An antibody Fv against a PTS sugar transporter subunit IIA

We start with an antibody Fv, a heavy and a light variable domain, sitting against subunit IIA of a PTS sugar transporter from a Spirochaetaceae bacterium. Nothing here is measured in a lab: the structures are computed, and so is every effect we discuss.

The target: MHQGFFAPGSVVWDLAGRNKYEAIRDTIHGTTTFRSIPGLDLQEFTREVIAREEEQSTGFGRGIAIAHGRTPQVPTSEIALGVSRGGIDFQAFDGRPVHLLFVVASHPDRQIDYLRILSSLATLARSELFRQDLLACLCPEEVERKVSSAFNGVLQRSYAL

The starting design: VH: EVQLQESGPSLVKPSQTLSLTCSVTGDSISSKLLNWIRKFPGNKLEYMGYIRKSGSTYYNPSLESRISITRDTSKNQYYLQLNSVTTEDTATYFCARRLGPFVLAYWGQGTTLTVSS VL: QAVVTQESALTTSPGETVTLTCRSSTGALILLVLFNWVQEKPDHLFTGLIGGMGNRFPGVPARFSGSLIGDKAALTITGAQTEDEAIYFCALDLDDIFVFGGGTKLTVL

Co-folded model of the target and the binder:
């Protein structure tokens, strides 16, 4: 059985009224994805992700941000999703608000795994229909199911190449 | 809006230190990454390194022992030093700015340096 | 170390569609998100064209598009114009450093 990403508890829904730094913090602290990792210092990880966001916005358009932090405190890469139906100003590349904030933790020695995850997220998130489908969801469990199914499908295809 | 201009000497002797300045207009450099790239004769590009908002740097390993990138946020300027130059360092040097993630959008006009005795 | 490979030269005519390709030793899906396309016109005039998700830089004409074709990143010019004659570099963004291809000289006759 291939256990994929976006297990139950991996989505924060909704990030209403948050600025980009609060959204990053809420997504990290509000998901079991990061809270359940033994030995992960959530405050330190949050500071690292925010520091990278301050150096260069991760809002690269189409309502998407992919914030990232490297830490040896994760054994494998981890992904959580924060959803904002109203949108958050990330000073994104295209000037549009971010509705889907992905937060990725990766081990410094696993660069190729991180790049594959990033590419798969970007491939999935380019679909306007998929983004609209997620934003039409009525609860975080529905979001988790849909993003889990879609992302793990894209990721599996990336290994076949 | 954002403009980048490189300046410095056009000729440096072998074993000397190259010093270049990148002047940025149109925004503050304290909030953005600034990259240095050079183009060799024969159209090969080499990424040299960057400096972060925090002032920390990352250098291409091939240059790590010789390169220094610094900044002065009060002047909106970035500086490149390359020690112990040889004729192999003859190139056109550019500073460049990312517009966002995975986008290297703004380039300076470049300044050509010849290393010759 | 990643190696980025491009065609050395291509020739097209005004109005034609031309596709430039870029391959990396690191794999096909990684290529689209990580590749930038930049244009060099005479006297070192570099401008960014396409970002990693195929996003055009503001002000870049709609005839330029980025895509994935098989295991290669692709820059397509739909309806090439004489002003598109230039050298086109792809750049692989490895988060901390860029790796450039050797550039493709596009001639528009």

Numbering runs sequentially along each chain rather than by an antibody convention. In the starting pose, heavy-chain CDR3 lies across the target's loops, with Pro101 on target Thr58, Gly59 and Phe60, and Leu99 and Val103 on target Phe93. Its Phe102 reaches Leu118 on a target helix, where light-chain Val33 and Leu34 also rest. Light-chain Asp95 pairs with target Arg52 and Arg70. Each step alters the parent sequence, meaning the best design so far.

Step 1. We swap heavy-chain isoleucine 29 to arginine in CDR1 and lysine 53 to arginine in CDR2, and the modelled interface improves. Lys53 only grazes the target, whereas Arg53 forms a salt bridge with target Glu54 and a backbone hydrogen bond to Glu55. Arg29 brushes the target's Phe93 loop, which Ile29 does not steadily reach. Heavy-chain residues 31 to 33 settle onto target Glu55 and Gln56, although light-chain Asp96 loses its bridge to target Arg70. Arginine suits an acidic patch, but we cannot divide the credit. Both swaps enter the parent sequence.

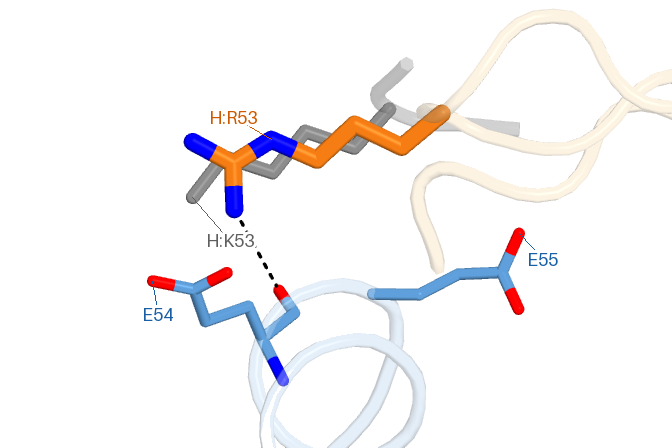
Heavy-chain lysine 53 to arginine beside target Glu54 and Glu55, with the old side chain gray, the new one orange and target residues blue. Each close-up shows one of several predicted models, with close polar atoms joined by dashes; the discussion ignores those that don't recur across predictions.

Step 2. Swapping heavy-chain serine 31 to histidine, in CDR1, is predicted to impair binding. Histidine rests on target Gln56 as serine does, and hydrogen-bonds to it. But heavy-chain Lys32, Arg52 and Arg53 lose polar links to target Glu54 and Glu55, so the larger ring probably displaces its neighbours. We keep serine.

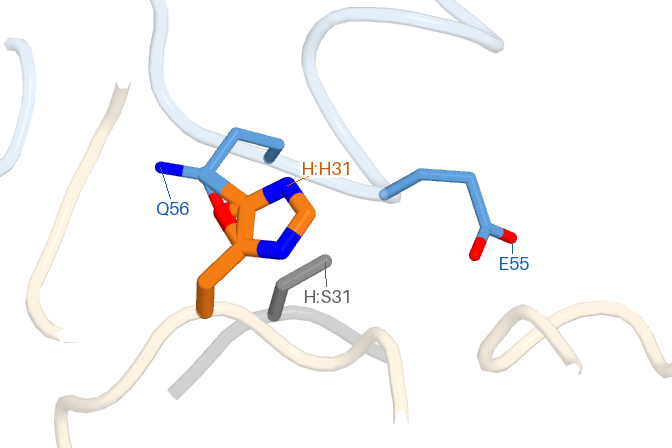
Heavy-chain serine 31 to histidine, with target Glu55 and Gln56.

Step 3. With heavy-chain valine 103 to methionine, in CDR3, computed binding goes up sharply. In the parent sequence's model, valine no longer holds a steady contact, while methionine lies against target Phe93. Heavy-chain Pro101 also regains target Thr58 and Gly59, though heavy-chain Arg52 loses its bridge to Glu55. A longer, flexible hydrophobic side chain plausibly reaches the aromatic ring and steadies the loop. Met103 is carried forward.

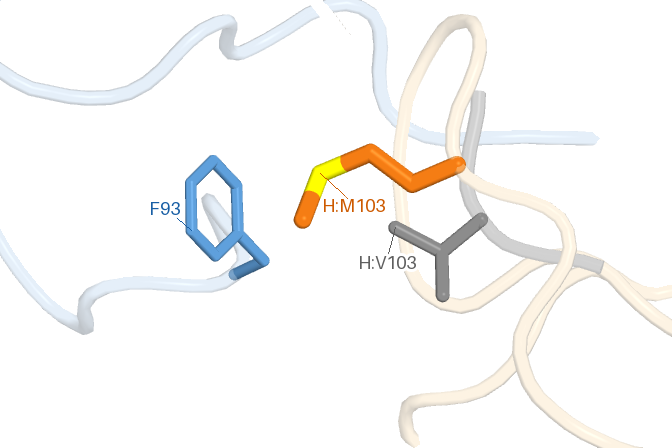
Heavy-chain valine 103 to methionine, with target Phe93.

Step 4. Next come heavy-chain arginine 29 to leucine and light-chain leucine 31 to threonine, each in its chain's CDR1. The modelled interface deteriorates. Arg29's hydrogen bond to the backbone of target Ala92 disappears, as leucine's side chain cannot supply one. Leu31 lies along target Leu115, Arg116 and Ser119, while the shorter threonine finds no lasting contact. Either loss could matter, and the parent sequence stands.

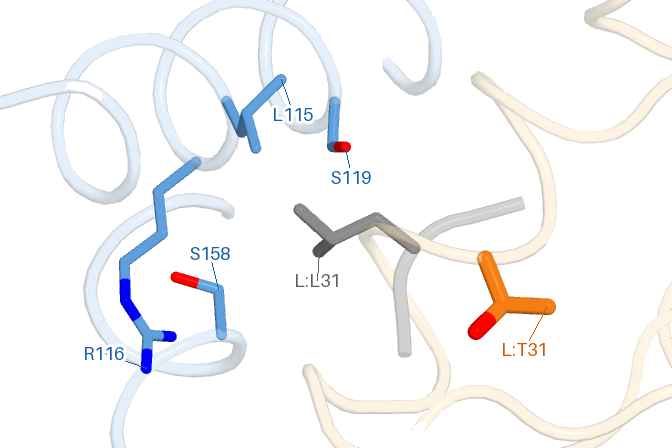
Light-chain leucine 31 to threonine, with target Leu115, Arg116, Ser119 and Ser158.

Step 5. Swapping light-chain leucine 31 to glutamine and, in CDR3, aspartate 95 to arginine is predicted to destabilize the complex severely. Asp95 bridges to target Arg52 and Arg70 and hydrogen-bonds to His68 and Tyr114. Arginine forfeits those bonds and puts positive charge beside target Arg70. Gln31 keeps only target Ser119 of leucine's partners. Charge reversal is the likelier cause, though it is not tested alone. We drop both.

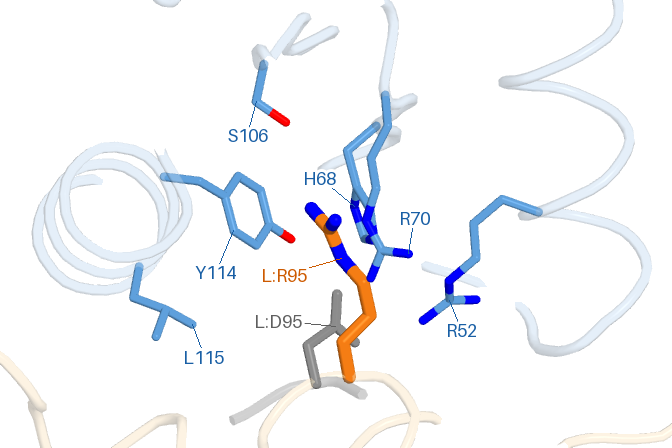
Light-chain aspartate 95 to arginine, with target Arg52, His68, Arg70, Ser106, Tyr114 and Leu115.

Step 6. We combine heavy-chain serine 31 to glycine and leucine 33 to arginine with light-chain methionine 53 to isoleucine, in CDR2. Computed binding barely moves. Glycine gives up serine's hydrogen bonds to target Glu55 and Gln56, and Arg33 approaches the like-charged target Arg52, where leucine merely skims Glu55. Ile53 preserves methionine's contacts with target Ala122 and Arg126, trading Thr123 for Arg62. The contacts do not explain why the apparent drawbacks cost so little. The parent sequence stays.

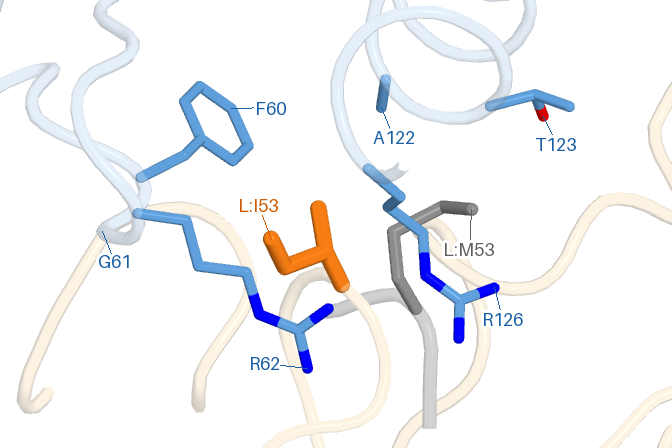
Light-chain methionine 53 to isoleucine, with target Phe60, Gly61, Arg62, Ala122, Thr123 and Arg126.

Step 7. Heavy-chain arginine 29 to threonine, together with serine 31 to phenylalanine, is predicted to be harmful. Threonine loses the bond to target Ala92, and phenylalanine hardly meets the target, abandoning serine's bonds to Glu55 and Gln56. Since glycine seems tolerated at 31 and histidine does not, bulk may matter more there than hydrogen bonding, although Thr29 could share the blame. Neither is kept.

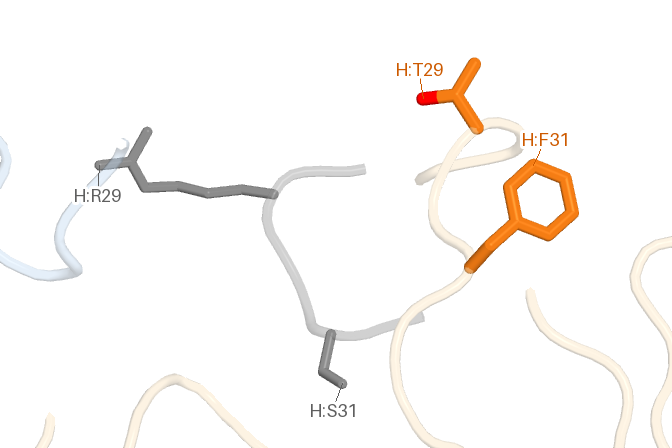
Heavy-chain serine 31 to phenylalanine and arginine 29 to threonine, with the old binder laid onto the new pose and no target residue near enough to draw.

Step 8. Now we swap heavy-chain arginine 98 to lysine in CDR3, light-chain isoleucine 30 to leucine in CDR1, and light-chain aspartate 95 to glutamate. Together they are predicted to stabilize the complex. Lys98 rests on target Gln56, which arginine only grazes, and Leu30 loses a faint touch on target Leu161. Glu95 retains the bridges to target Arg52 and Arg70 but not the hydrogen bonds to His68 and Tyr114, suggesting that charge is what counts there. Heavy-chain Arg52 also recovers its bridge to Glu55. No single swap can claim the gain, and all three join the parent sequence.

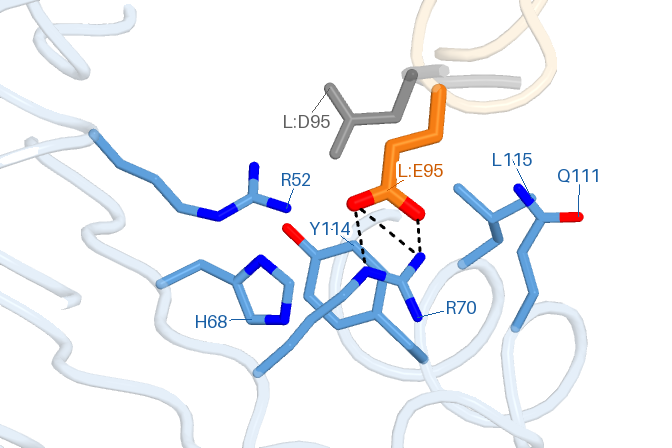
Light-chain aspartate 95 to glutamate, with target Arg52, His68, Arg70, Gln111, Tyr114 and Leu115.

Step 9. With heavy-chain serine 54 to alanine and light-chain asparagine 55 to tyrosine, each in a CDR2, computed binding goes down steeply. Alanine loses only a marginal touch on target Glu55. Tyrosine keeps asparagine's contact with target Phe93 and adds a hydrogen bond to Arg62, yet heavy-chain Arg53 lets go of target Glu54. Perhaps the ring shifts the pose, or serine supports its neighbour. We discard both.

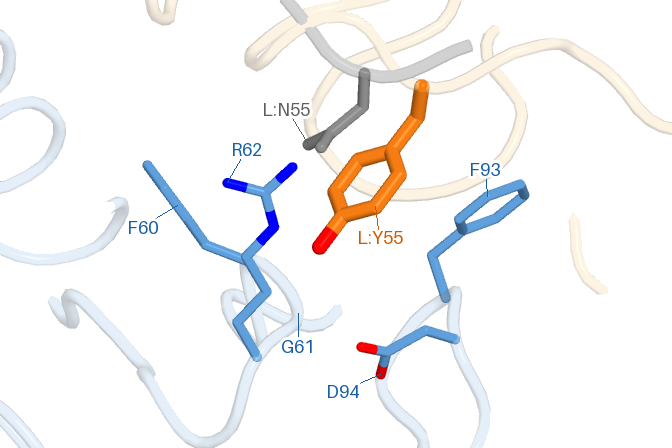
Light-chain asparagine 55 to tyrosine, with target Phe60, Gly61, Arg62, Phe93 and Asp94.

Step 10. In heavy-chain CDR3, proline 101 to asparagine with phenylalanine 102 to valine is predicted to impair binding. Asparagine hydrogen-bonds to target Gln56 and Ser57 but leaves proline's seat on Thr58 and Gly59. Valine keeps target Phe60 and touches Phe93 instead of Leu118, while heavy-chain Met103 comes off Phe93. New polar bonds apparently cannot replace that nonpolar fit, so the parent sequence remains.

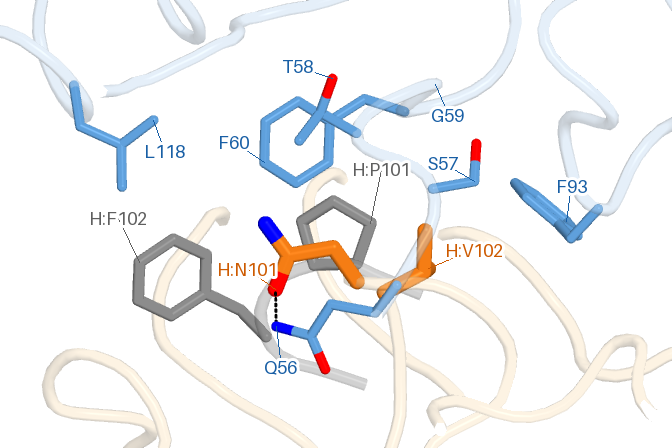
Heavy-chain proline 101 to asparagine and phenylalanine 102 to valine, with target Gln56 through Phe60, Phe93 and Leu118.

Step 11. The modelled interface deteriorates when we swap heavy-chain phenylalanine 102 to tyrosine and light-chain leucine 31 to valine. Tyrosine keeps the contacts with target Phe60 and Leu118, and valine reaches target Ser119, where leucine now has no steady partner. These contacts leave the decline unexplained, though a hydroxyl may sit poorly in such nonpolar surroundings. We keep neither.

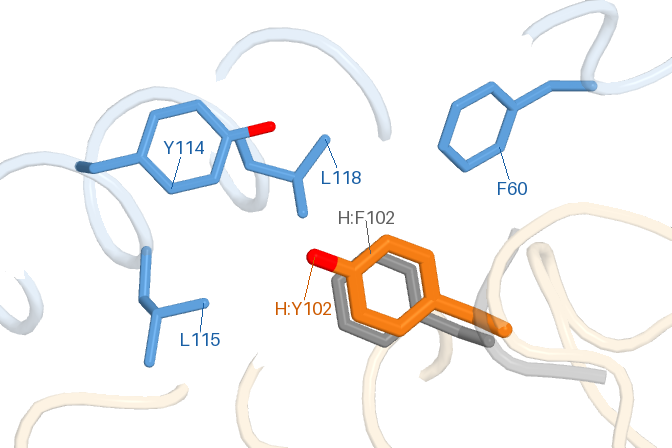
Heavy-chain phenylalanine 102 to tyrosine, with target Phe60, Tyr114, Leu115 and Leu118.

Step 12. Heavy-chain arginine 53 to tyrosine, with light-chain valine 33 to isoleucine in CDR1 and phenylalanine 57 to isoleucine in CDR2, is predicted to be harmless. Tyr53 loses the bridge to target Glu54 but keeps the packing and backbone bond at Glu55, so that bridge may be dispensable. Ile33 holds target Ser119 and releases Ala122, and neither residue at 57 steadily meets the target. With no gain, the parent sequence stays.

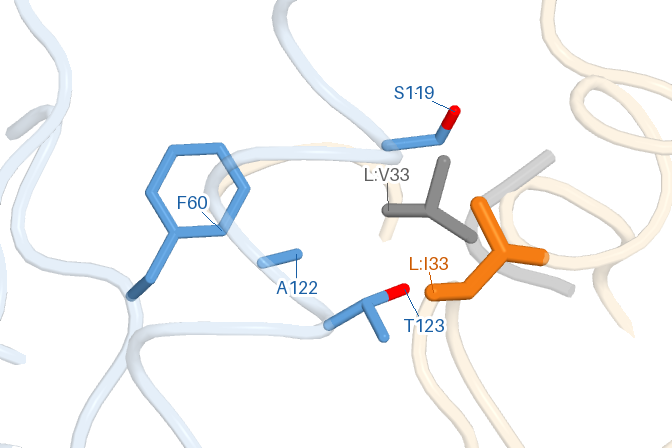
Light-chain valine 33 to isoleucine, with target Phe60, Ser119, Ala122 and Thr123.

Step 13. Light-chain alanine 28 to proline, in CDR1, and asparagine 55 to aspartate leave computed binding about level. Pro28 gains a backbone hydrogen bond to target Arg116, where alanine has no steady contact. Asp55 stays on target Phe93 and adds a salt bridge to Arg62. Shedding water from the new charge may offset its benefit. Neither is carried forward.

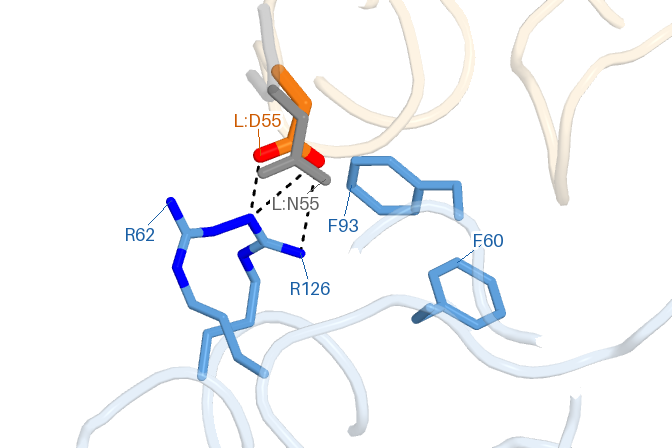
Light-chain asparagine 55 to aspartate, with target Phe60, Arg62, Phe93 and Arg126.

Step 14. Heavy-chain glycine 100 to glutamine, in CDR3, is predicted to destabilize the complex greatly. Glycine only skims target Gln56, while glutamine makes a backbone hydrogen bond to it and leans on Phe93. However, heavy-chain Met103 loses target Phe93 and Pro101 slips off target Gly59. The loop probably needs glycine's small size or backbone freedom, so we keep it.

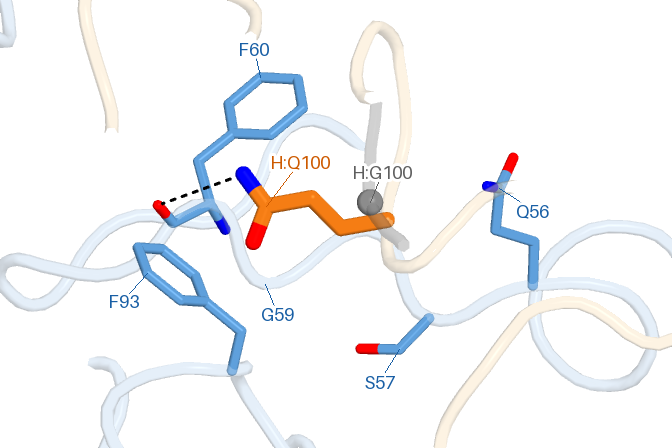
Heavy-chain glycine 100 to glutamine, with target Gln56, Ser57, Gly59, Phe60 and Phe93.

The best design comes from step 8, with heavy-chain Arg29, Arg53, Lys98 and Met103 and light-chain Leu30 and Glu95. Its interface is confidently modelled, and it is predicted to bind far better than the start.

Its sequence: VH: EVQLQESGPSLVKPSQTLSLTCSVTGDSRSSKLLNWIRKFPGNKLEYMGYIRRSGSTYYNPSLESRISITRDTSKNQYYLQLNSVTTEDTATYFCARKLGPFMLAYWGQGTTLTVSS VL: QAVVTQESALTTSPGETVTLTCRSSTGALLLLVLFNWVQEKPDHLFTGLIGGMGNRFPGVPARFSGSLIGDKAALTITGAQTEDEAIYFCALDLEDIFVFGGGTKLTVL

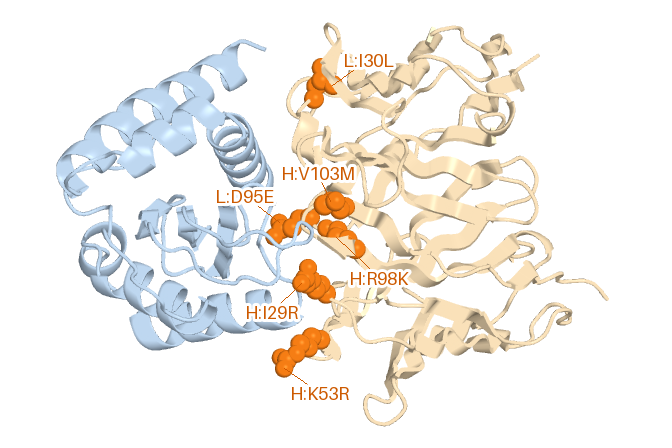
The whole final complex, with the target pale blue, the binder pale orange and side chains that differ from the start as orange spheres.

So what does this target want? The predictions favor a compact, largely nonpolar heavy-chain CDR3: glycine at 100, proline at 101 over target Thr58 to Phe60, phenylalanine at 102 against Phe60 and Leu118, and methionine at 103 on Phe93. Of these, only positions 100 and 103 are tested alone. They also favor an acid at light-chain 95 facing target Arg52 and Arg70, a small residue at heavy-chain 31, and arginine, or perhaps tyrosine, at heavy-chain 53 against target Glu55. Heavy-chain Arg29 and light-chain Leu31 look worth keeping, although neither makes a steady final contact and their replacements always come with other swaps.

The predictions argue against positive charge at light-chain 95, bulk at heavy-chain 31 or 100 and, less certainly, a large ring at light-chain 55 or a hydroxyl at heavy-chain 102. Above all, they disfavor gaining a local contact at the cost of the neighbours' fit.